Designing a minibinder for a glyoxalase-like protein

A proline, set in a loop just ahead of an alanine-rich helix, is the landmark of this site on a glyoxalase-like domain-containing protein from Rhodobacterales. Our binder is a helical protein of 74 residues. Every structure and binding effect here is computed, not measured.

Target sequence: MRLDHIAVCCADLAEGVAATEAALGVALGPGGRHARFGTHNRLLGLGDIYLEVIAPEPGAEVAGPRWFGLDHAGAPRLGNWICAVPDLDAALAVAPPGLGRAVPLERGELHWRIAVPEDGGLPDGGAFPTLLEWGAGVTPPAARLPDSGCRLARLEVSHPEAERIAAALPLEDGRIAFRTGPVGLAALIDTPGGQRRLA

Starting binder: DRFDFAAFFDALRDGDFDRIRDLLQEFERNYSGDDSAFLLLRWILNAFHQRAGGRDRDQFERALSLLDSFRRRQ

This is the structural model for those sequences.
């Protein structure tokens, strides 16, 4: 399991982008659309990982719930973190319950499978990471995005049961810290203008 | 070109510890630089170890010890 990206979730993409650019002092790059879930995004490379700002796409029609809890999105907030696994079926067979089922997705040349709960929510309110598997031969976005000069320094994951979540994860990344407390994510990001906080 | 996790699960469900050991040794030879695959193997073995009956628990402890030994040699 490897940290792949972090996500700012918002009801309105332009608002989320403006808030994120103001917080970091850098411009976000282009993104794409997720037709299956009726969402669109903007992206920022962070070296070995990336940042996504994601919202429901206005006027998009979807048959069921959106993903990432985006049917209930409001003001921009760091709402999700996403980890890659080499085999999603194997990971889901031994993971805690409530991660949902593997769903195939595409965005341009990218294809992957991602675990999505049936209600479109996030496990443990976003404190447990969303799991994905990149398709064979896919170069993940972190390796393709322009260098922004920004890097993740720390990701703090807060939850009342943070110790249970930490113990359940086969993740070795010194940037990630778990804290017992209210549900929330906070990132410290090194930028050309100094270290900034995104939450 | 990826480690065969389906074959590994088959060996685990069969309780075939000779085959589990052989697959772990194949992982060391061919996939030793893949930290994500190492962590997933350890996650799977830990899950089976926690569910194992008393006789099989010692075998899963040996498999985990073997897997962890691959990092000490690097």
């Amino acid at each position: 399991m490897r940290l792949d990206h972090i996500a700012v979730c918002c009801a309105d993409l332009a608002e989320g982008v403006a808030a994120t650019e103001a917080a970091l002092g850098v411009a976000l790059g282009p993104g794409g659309r997720h037709a299956r879930f009726g969402t669109h995004n903007r992206l920022l490379g962070l070296g070995d990982i990336y940042l996504e700002v994601i919202a429901p796409e206005p006027g998009a029609e979807v048959a069921g719930p959106r993903w990432f809890g985006l049917d209930h999105a409001g003001a921009p907030r760091l709402g999700n973190w996403i980890c890659a696994v080499p085999d999603l079926d194997a990971a889901l067979a031994v993971a805690p319950p409530g991660l949902g089922r593997a769903v195939p997705l595409e965005r341009g040349e990218l294809h992957w499978r991602i675990a999505v709960p049936e209600d479109g929510g996030l496990p443990d309110g976003g404190a447990f990471p969303t799991l994905l598997e990149w398709g064979a031969g896919v170069t993940p976005p972190a390796a393709r995005l322009p260098d922004s000069g920004c890097r993740l320094a720390r990701l703090e994951v807060s939850h009342p049961e943070a110790e249970r979540i930490a113990a359940a994860l086969p993740l070795e990344d010194g940037r990630i810290a778990f804290r017992t407390g209210p549900v929330g994510l906070a990132a410290l990001i090194d930028t050309p203008g100094g270290q900034r906080r995104l939450a | 070109d990826r480690f065969d996790f389906a074959a590994f699960f088959d060996a685990l469900r069969d309780g075939d510890f000779d085959r589990i050991r052989d697959l772990l040794q194949e992982f060391e030879r061919n996939y030793s630089g893949d930290d994500s695959a190492f962590l997933l193997l350890r996650w799977i073995l830990n899950a089976f170890h926690q569910r194992a009956g008393g006789r099989d628990r010692d075998q899963f402890e040996r498999a985990l010890s073997l897997l962890d030994s691959f990092r000490r040699r690097q």

Each candidate makes substitutions in the binder and is compared with the current lead, initially the starting design.

1. Q: Binder Arg2, in a loop, forms a salt bridge with target Glu133 and hydrogen bonds to the backbone of Pro86 and Trp134. Ile44, in the binder's third helix, rests on target Val94. Does R2F+I44Q improve binding, or is it a liability? A: It's a predicted liability. Gln44 still meets Val94, but Phe2 finds no lasting partner, and binder Phe9 leaves target Ala90. A phenyl ring cannot replace arginine's charge or hydrogen bonds, which may explain part of the loss.

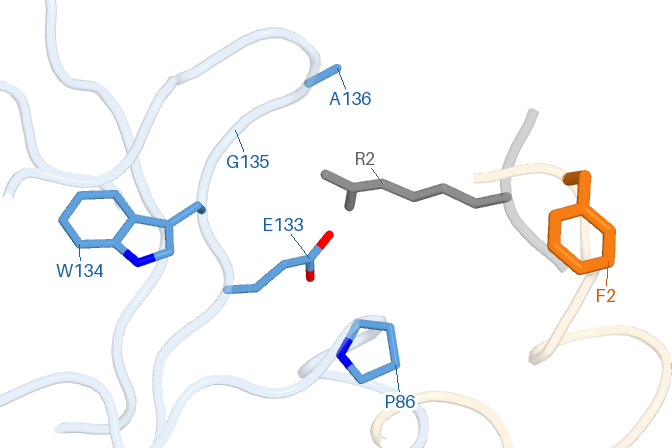
R2F near target Pro86, Glu133 and Trp134, with the old side chain gray, the new one orange and target residues blue. Here and below, any dashes link polar atoms that lie close in one sampled model; the text counts only contacts that most of the models share.

2. Q: Phe5, in the binder's first helix, covers target Pro86, Asp87 and Ala90. Ser36, in the third, makes a backbone hydrogen bond with target Met1. What's the verdict on F5W+S36T? A: Unfavourable, with much weaker predicted binding. Both positions keep their partners, and Thr36 adds contact with target Arg2. However, binder Arg2 loses its bond to Trp134, and binder Leu40 leaves Asp87 and Ala90. The larger ring may be displacing its neighbours.

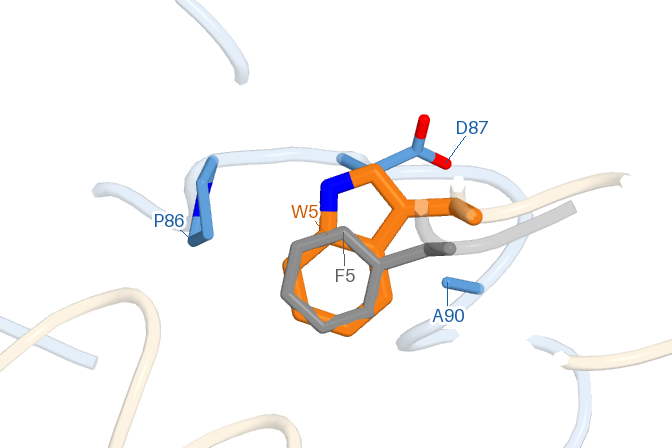
F5W beside target Pro86, Asp87 and Ala90.

3. Q: Binder Arg2 pairs with target Glu133, and Arg71, in the fourth helix, with target Glu172. Is R2L+R71K deleterious to binding? A: Yes, severely so in the model. Leu2 only grazes Pro86, and Lys71 holds no stable contact. Both salt bridges are gone. Lysine keeps the charge, but perhaps lacks the reach needed here.

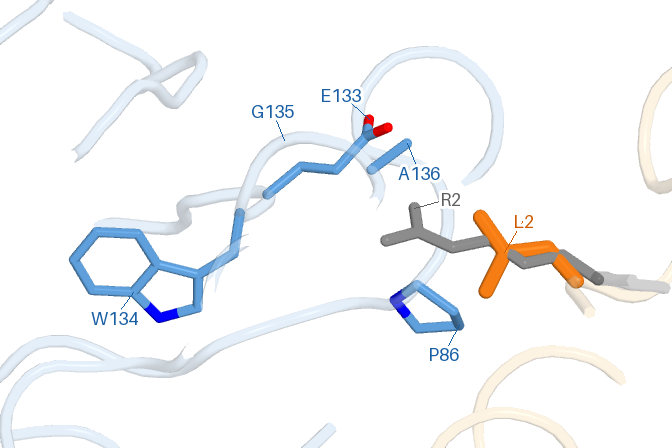
R2L near target Pro86, Glu133 and Trp134.

4. Q: Binder Phe5 lies over target Pro86, Asp87 and Ala90, while Arg71 pairs with Glu172. Would F5V+R71M bind better or worse than the current lead? A: Worse; predicted binding drops sharply. The binder has no dependable placement, so new contacts cannot be read. Shrinking a ring and removing a charge could each contribute.

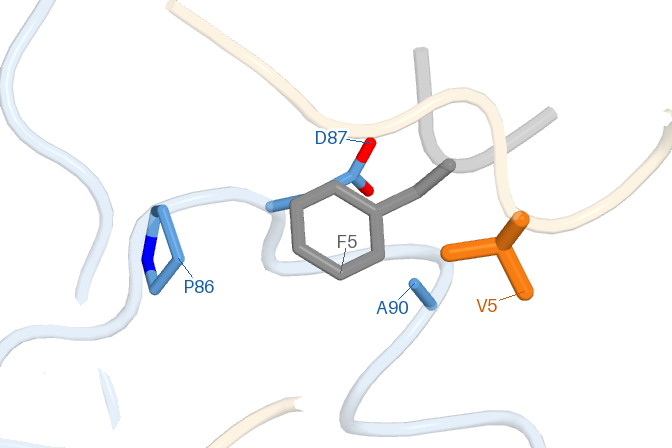
F5V laid onto the earlier design's pose, with target Pro86, Asp87 and Ala90.

5. Q: In the binder's third helix, Arg42 forms a salt bridge with target Glu172. Trp43 nestles among target Met1, Ala91, Val94, Ala95, Leu131 and Pro170, and hydrogen bonds to the backbone of Ala168. Were the binder to carry R42K+W43R, how would it fare? A: Likely far worse than the current lead. No convincing complex emerges. Putting a charge where tryptophan fills a nonpolar pocket is the natural suspect, although the lysine is not tested separately.

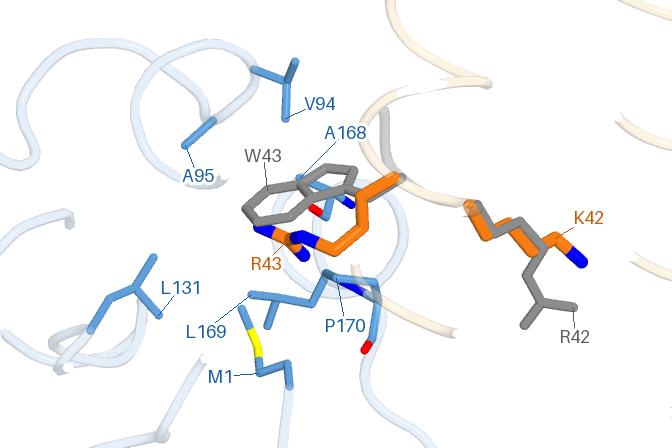
R42K+W43R laid onto the earlier design's pose, with target Met1, Val94, Leu131, Ala168 and Pro170.

6. Q: Binder Phe5 sits on target Pro86, Asp87 and Ala90, and Ala47, in the third helix, touches Val94. Does F5W+A47I help binding or hinder it? A: It is predicted to hinder it. Both new residues keep those partners, but again binder Arg2 loses Trp134, and Leu40 loses Asp87 and Ala90. Seeing the same losses in both F5W candidates suggests that tryptophan is too bulky here.

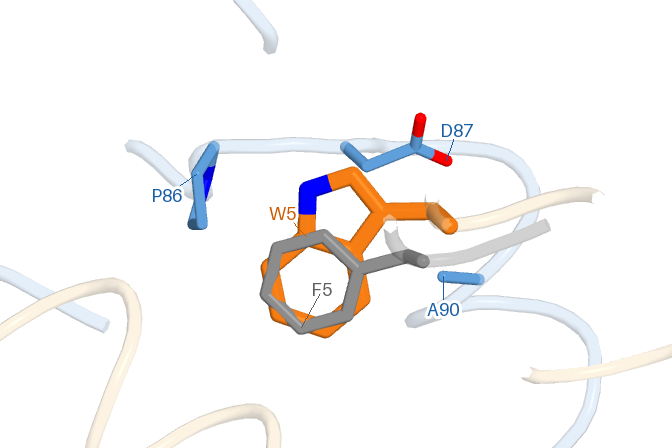
F5W against target Pro86, Asp87 and Ala90.

7. Q: Leu39, in the binder's third helix, leans on target Pro170 and Glu172, and Phe5 on the Pro86 patch. What's the verdict on F5V+L39W? A: Strongly unfavourable, by prediction. The binding geometry is unresolved, as it was with the earlier F5V. Valine may cover too little of the patch, which makes Trp39 hard to judge.

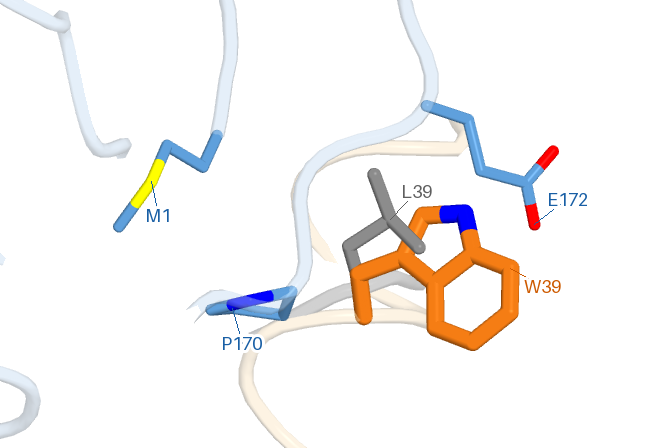
L39W near target Met1, Pro170 and Glu172.

8. Q: In the binder's third helix, Ala37 just brushes target Pro86, while Leu40 fits against Pro86, Asp87, Ala90 and Ala91. Is A37G+L40K deleterious? A: Yes, the computed penalty is large. The model cannot place the binder reliably. Lysine brings charge to a mostly nonpolar spot, and glycine tends to loosen helices; either could be responsible.

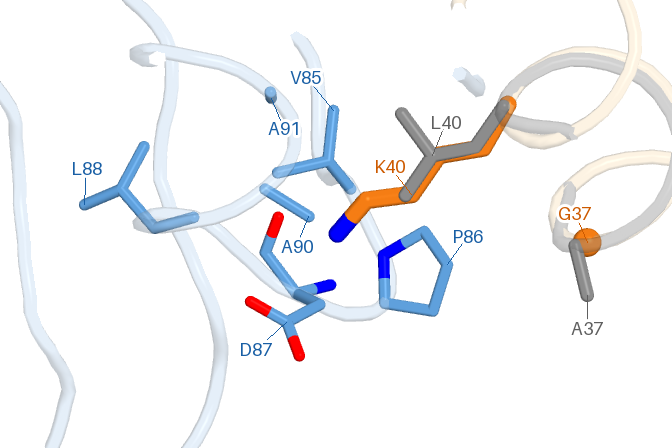
A37G+L40K laid onto the earlier design's pose, with target Pro86, Asp87, Ala90 and Ala91.

9. Q: Binder Phe5 covers the target's Pro86 patch, and Trp43 fills the pocket between Val94 and Pro170. Is F5H+W43Y a better or worse binder than the current lead? A: Much worse, the prediction says, and its orientation is uncertain. Both replacements are aromatic, but histidine is more polar than phenylalanine, and tyrosine is smaller than tryptophan, with a differently placed hydrogen-bond donor. A ring alone seems insufficient.

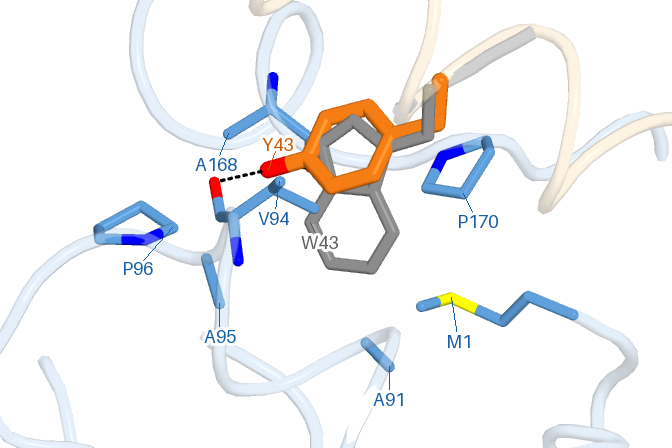
W43Y among target Met1, Val94, Ala168 and Pro170.

10. Q: Binder Ser36 bonds through its backbone to target Met1, and Ala37 skims Pro86. With S36D+A37V, how would the binder fare? A: Likely better, and this candidate becomes the current lead. Asp36 gives up the backbone bond, but forms a salt bridge with target Arg2 and rests against it and Pro86. Val37 now sits properly on Pro86. Complementary charge and fuller packing are both plausible gains, and their shares cannot be separated.

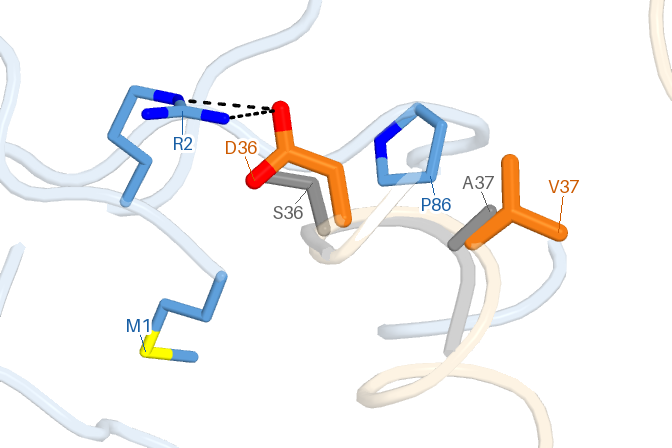
S36D+A37V beside target Met1, Arg2 and Pro86.

11. Q: Binder Asp36 now pairs with target Arg2, while Phe5 still spans Pro86, Asp87 and Ala90. Is F5M+D36I an improvement or a liability? A: A major liability in the model. Met5 reaches only Ala90, which binder Leu40 no longer touches. Ile36 lies against target Arg2, Val85 and Pro86, and binder Asp34 takes over the salt bridge. That replacement apparently cannot offset the lost aspartate, the lost ring, or both.

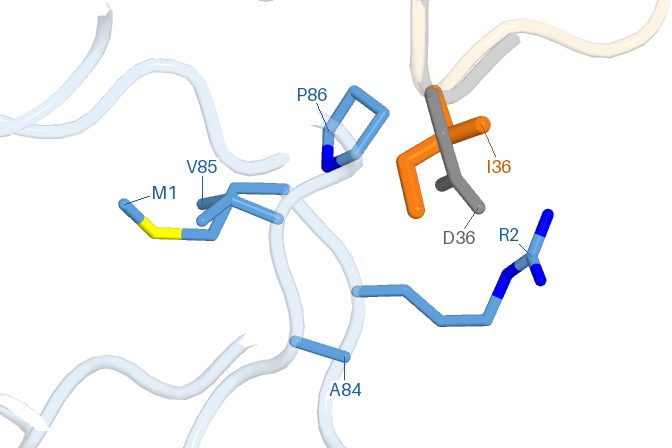
D36I near target Arg2, Val85 and Pro86.

12. Q: Binder Phe5 and Leu40 share target Pro86, Asp87 and Ala90, with Leu40 also reaching Ala91. What's the verdict on F5Q+L40F? A: Unfavourable, with far weaker binding expected. No trustworthy arrangement is found. Glutamine is polar, and phenylalanine may be too large for leucine's place, so moving the ring between positions doesn't appear to preserve the fit.

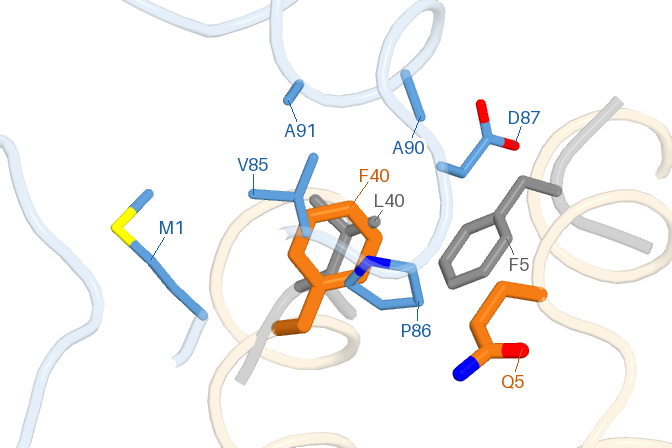
F5Q+L40F with target Pro86, Asp87, Ala90 and Ala91.

13. Q: Binder Val37 rests on target Pro86, and Leu40 on the stretch from Pro86 to Ala91. Is V37M+L40R deleterious? A: Yes, heavily, as modelled. The binder again lacks a well-defined position. Lysine, phenylalanine and arginine at position 40 have all accompanied this result, hinting that both leucine's size and its nonpolar character matter.

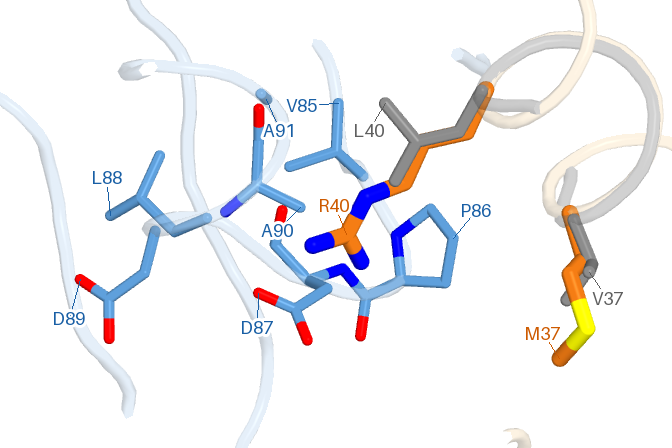
V37M+L40R laid onto the earlier design's pose, with target Pro86, Asp87, Ala90 and Ala91.

14. Q: Binder Phe5 lies across target Pro86, Asp87 and Ala90, and Leu39 against Pro170 and Glu172. Would F5N+L39M bind better or worse than the current lead? A: Worse; computed binding falls a long way. Met39 keeps leucine's partners. Asn5 touches Ala90 and hydrogen bonds to Asp87, but abandons Pro86. The new bond is probably poor compensation for a ring lying on proline.

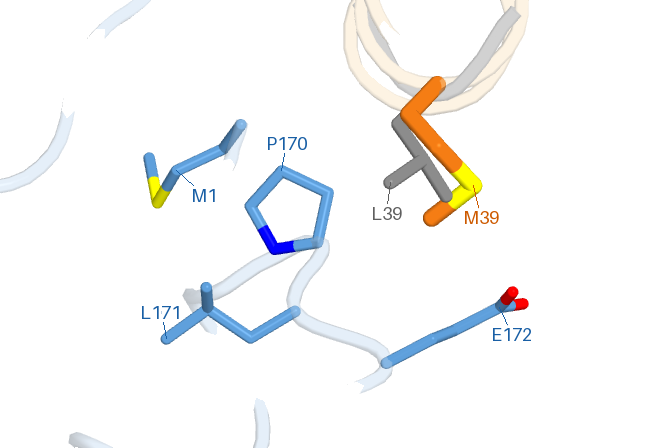
L39M beside target Pro170 and Glu172.

15. Q: Phe9, in the binder's first helix, contacts target Ala90, Ala93 and Val94. Asp35, in the third, has no regular partner. Were the binder to carry F9M+D35K, how would it fare? A: Likely better, making it the current lead. Met9 keeps only Ala90, which binder Leu40 lets go. Lys35, however, lies along target Glu172, forming a salt bridge and a hydrogen bond to its backbone. Turning an acid into a base near this glutamate plausibly outweighs the reduced packing, though neither substitution is tested alone.

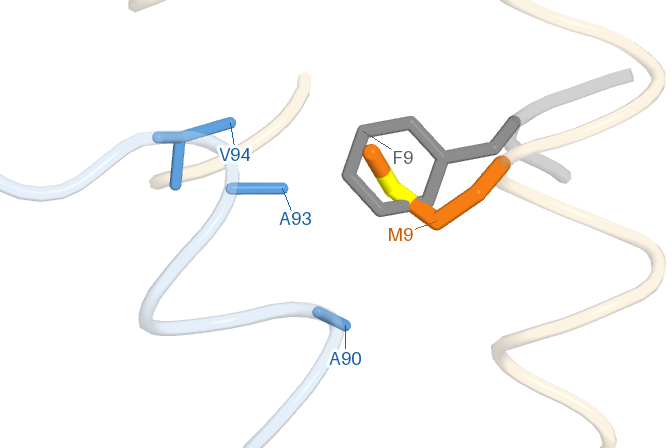
F9M near target Ala90, Ala93 and Val94.

16. Q: Binder Arg2 engages target Glu133 and the Trp134 backbone, while Met9 touches Ala90. Does R2M+M9H improve binding, or is it a liability? A: It's a liability, by prediction. Met2 settles on Pro86, His9 hardly reaches Ala93, and binder Trp43 picks up target Leu131. As with phenylalanine and leucine, a nonpolar residue at position 2 forfeits arginine's polar bonds, which probably contributes.

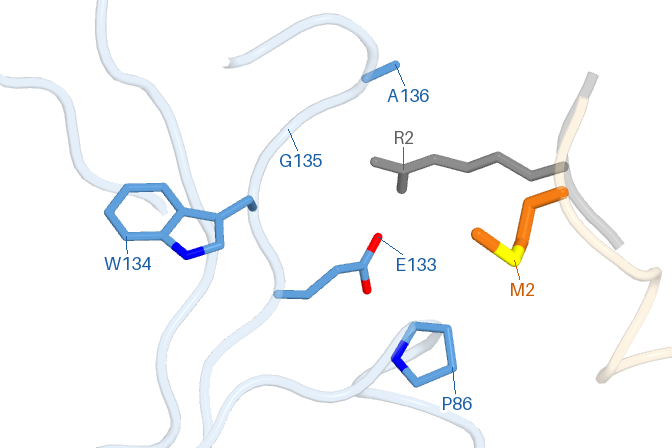
R2M near target Pro86, Glu133 and Trp134.

The best design overall is candidate 15, which carries F9M+D35K+S36D+A37V. It is predicted to bind far better than the starting design, with a confidently modelled interface.

Final binder: DRFDFAAFMDALRDGDFDRIRDLLQEFERNYSGDKDVFLLLRWILNAFHQRAGGRDRDQFERALSLLDSFRRRQ

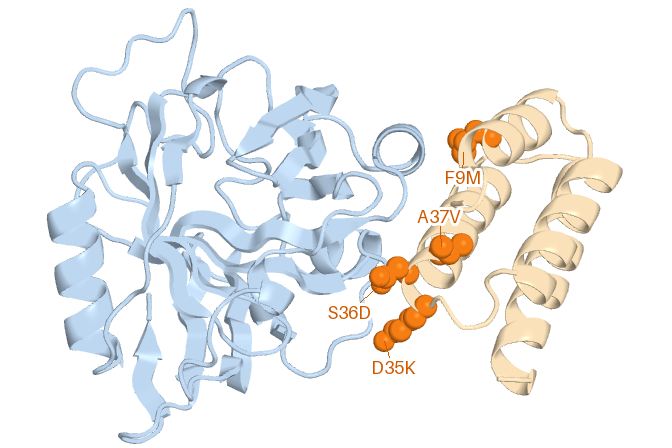
The final complex, with the target pale blue, the binder pale orange and side chains that differ from the start as orange spheres.

What does this target want? Substitutions came in pairs, so single-position lessons are inferences, but the predictions favor a closely fitted nonpolar centre. Binder Trp43 fills the pocket around target Val94 and Pro170 and bonds to the Ala168 backbone. Binder Phe5, Val37 and Leu40 gather around target Pro86. Smaller supporting contacts come from binder Ile44 and Ala47 on Val94, Leu39 on Glu172, and Met9 on Ala90, where a ring seems dispensable.

Around that centre, the predictions favor complementary charges: binder Arg2 for target Glu133, binder Asp36 for target Arg2, and binder Lys35 and Arg71 for target Glu172. They argue against nonpolar residues at binder position 2, positive charge at 40 or 43, extra bulk at 40, a smaller ring at 43, and trading Phe5 for anything larger, smaller or more polar.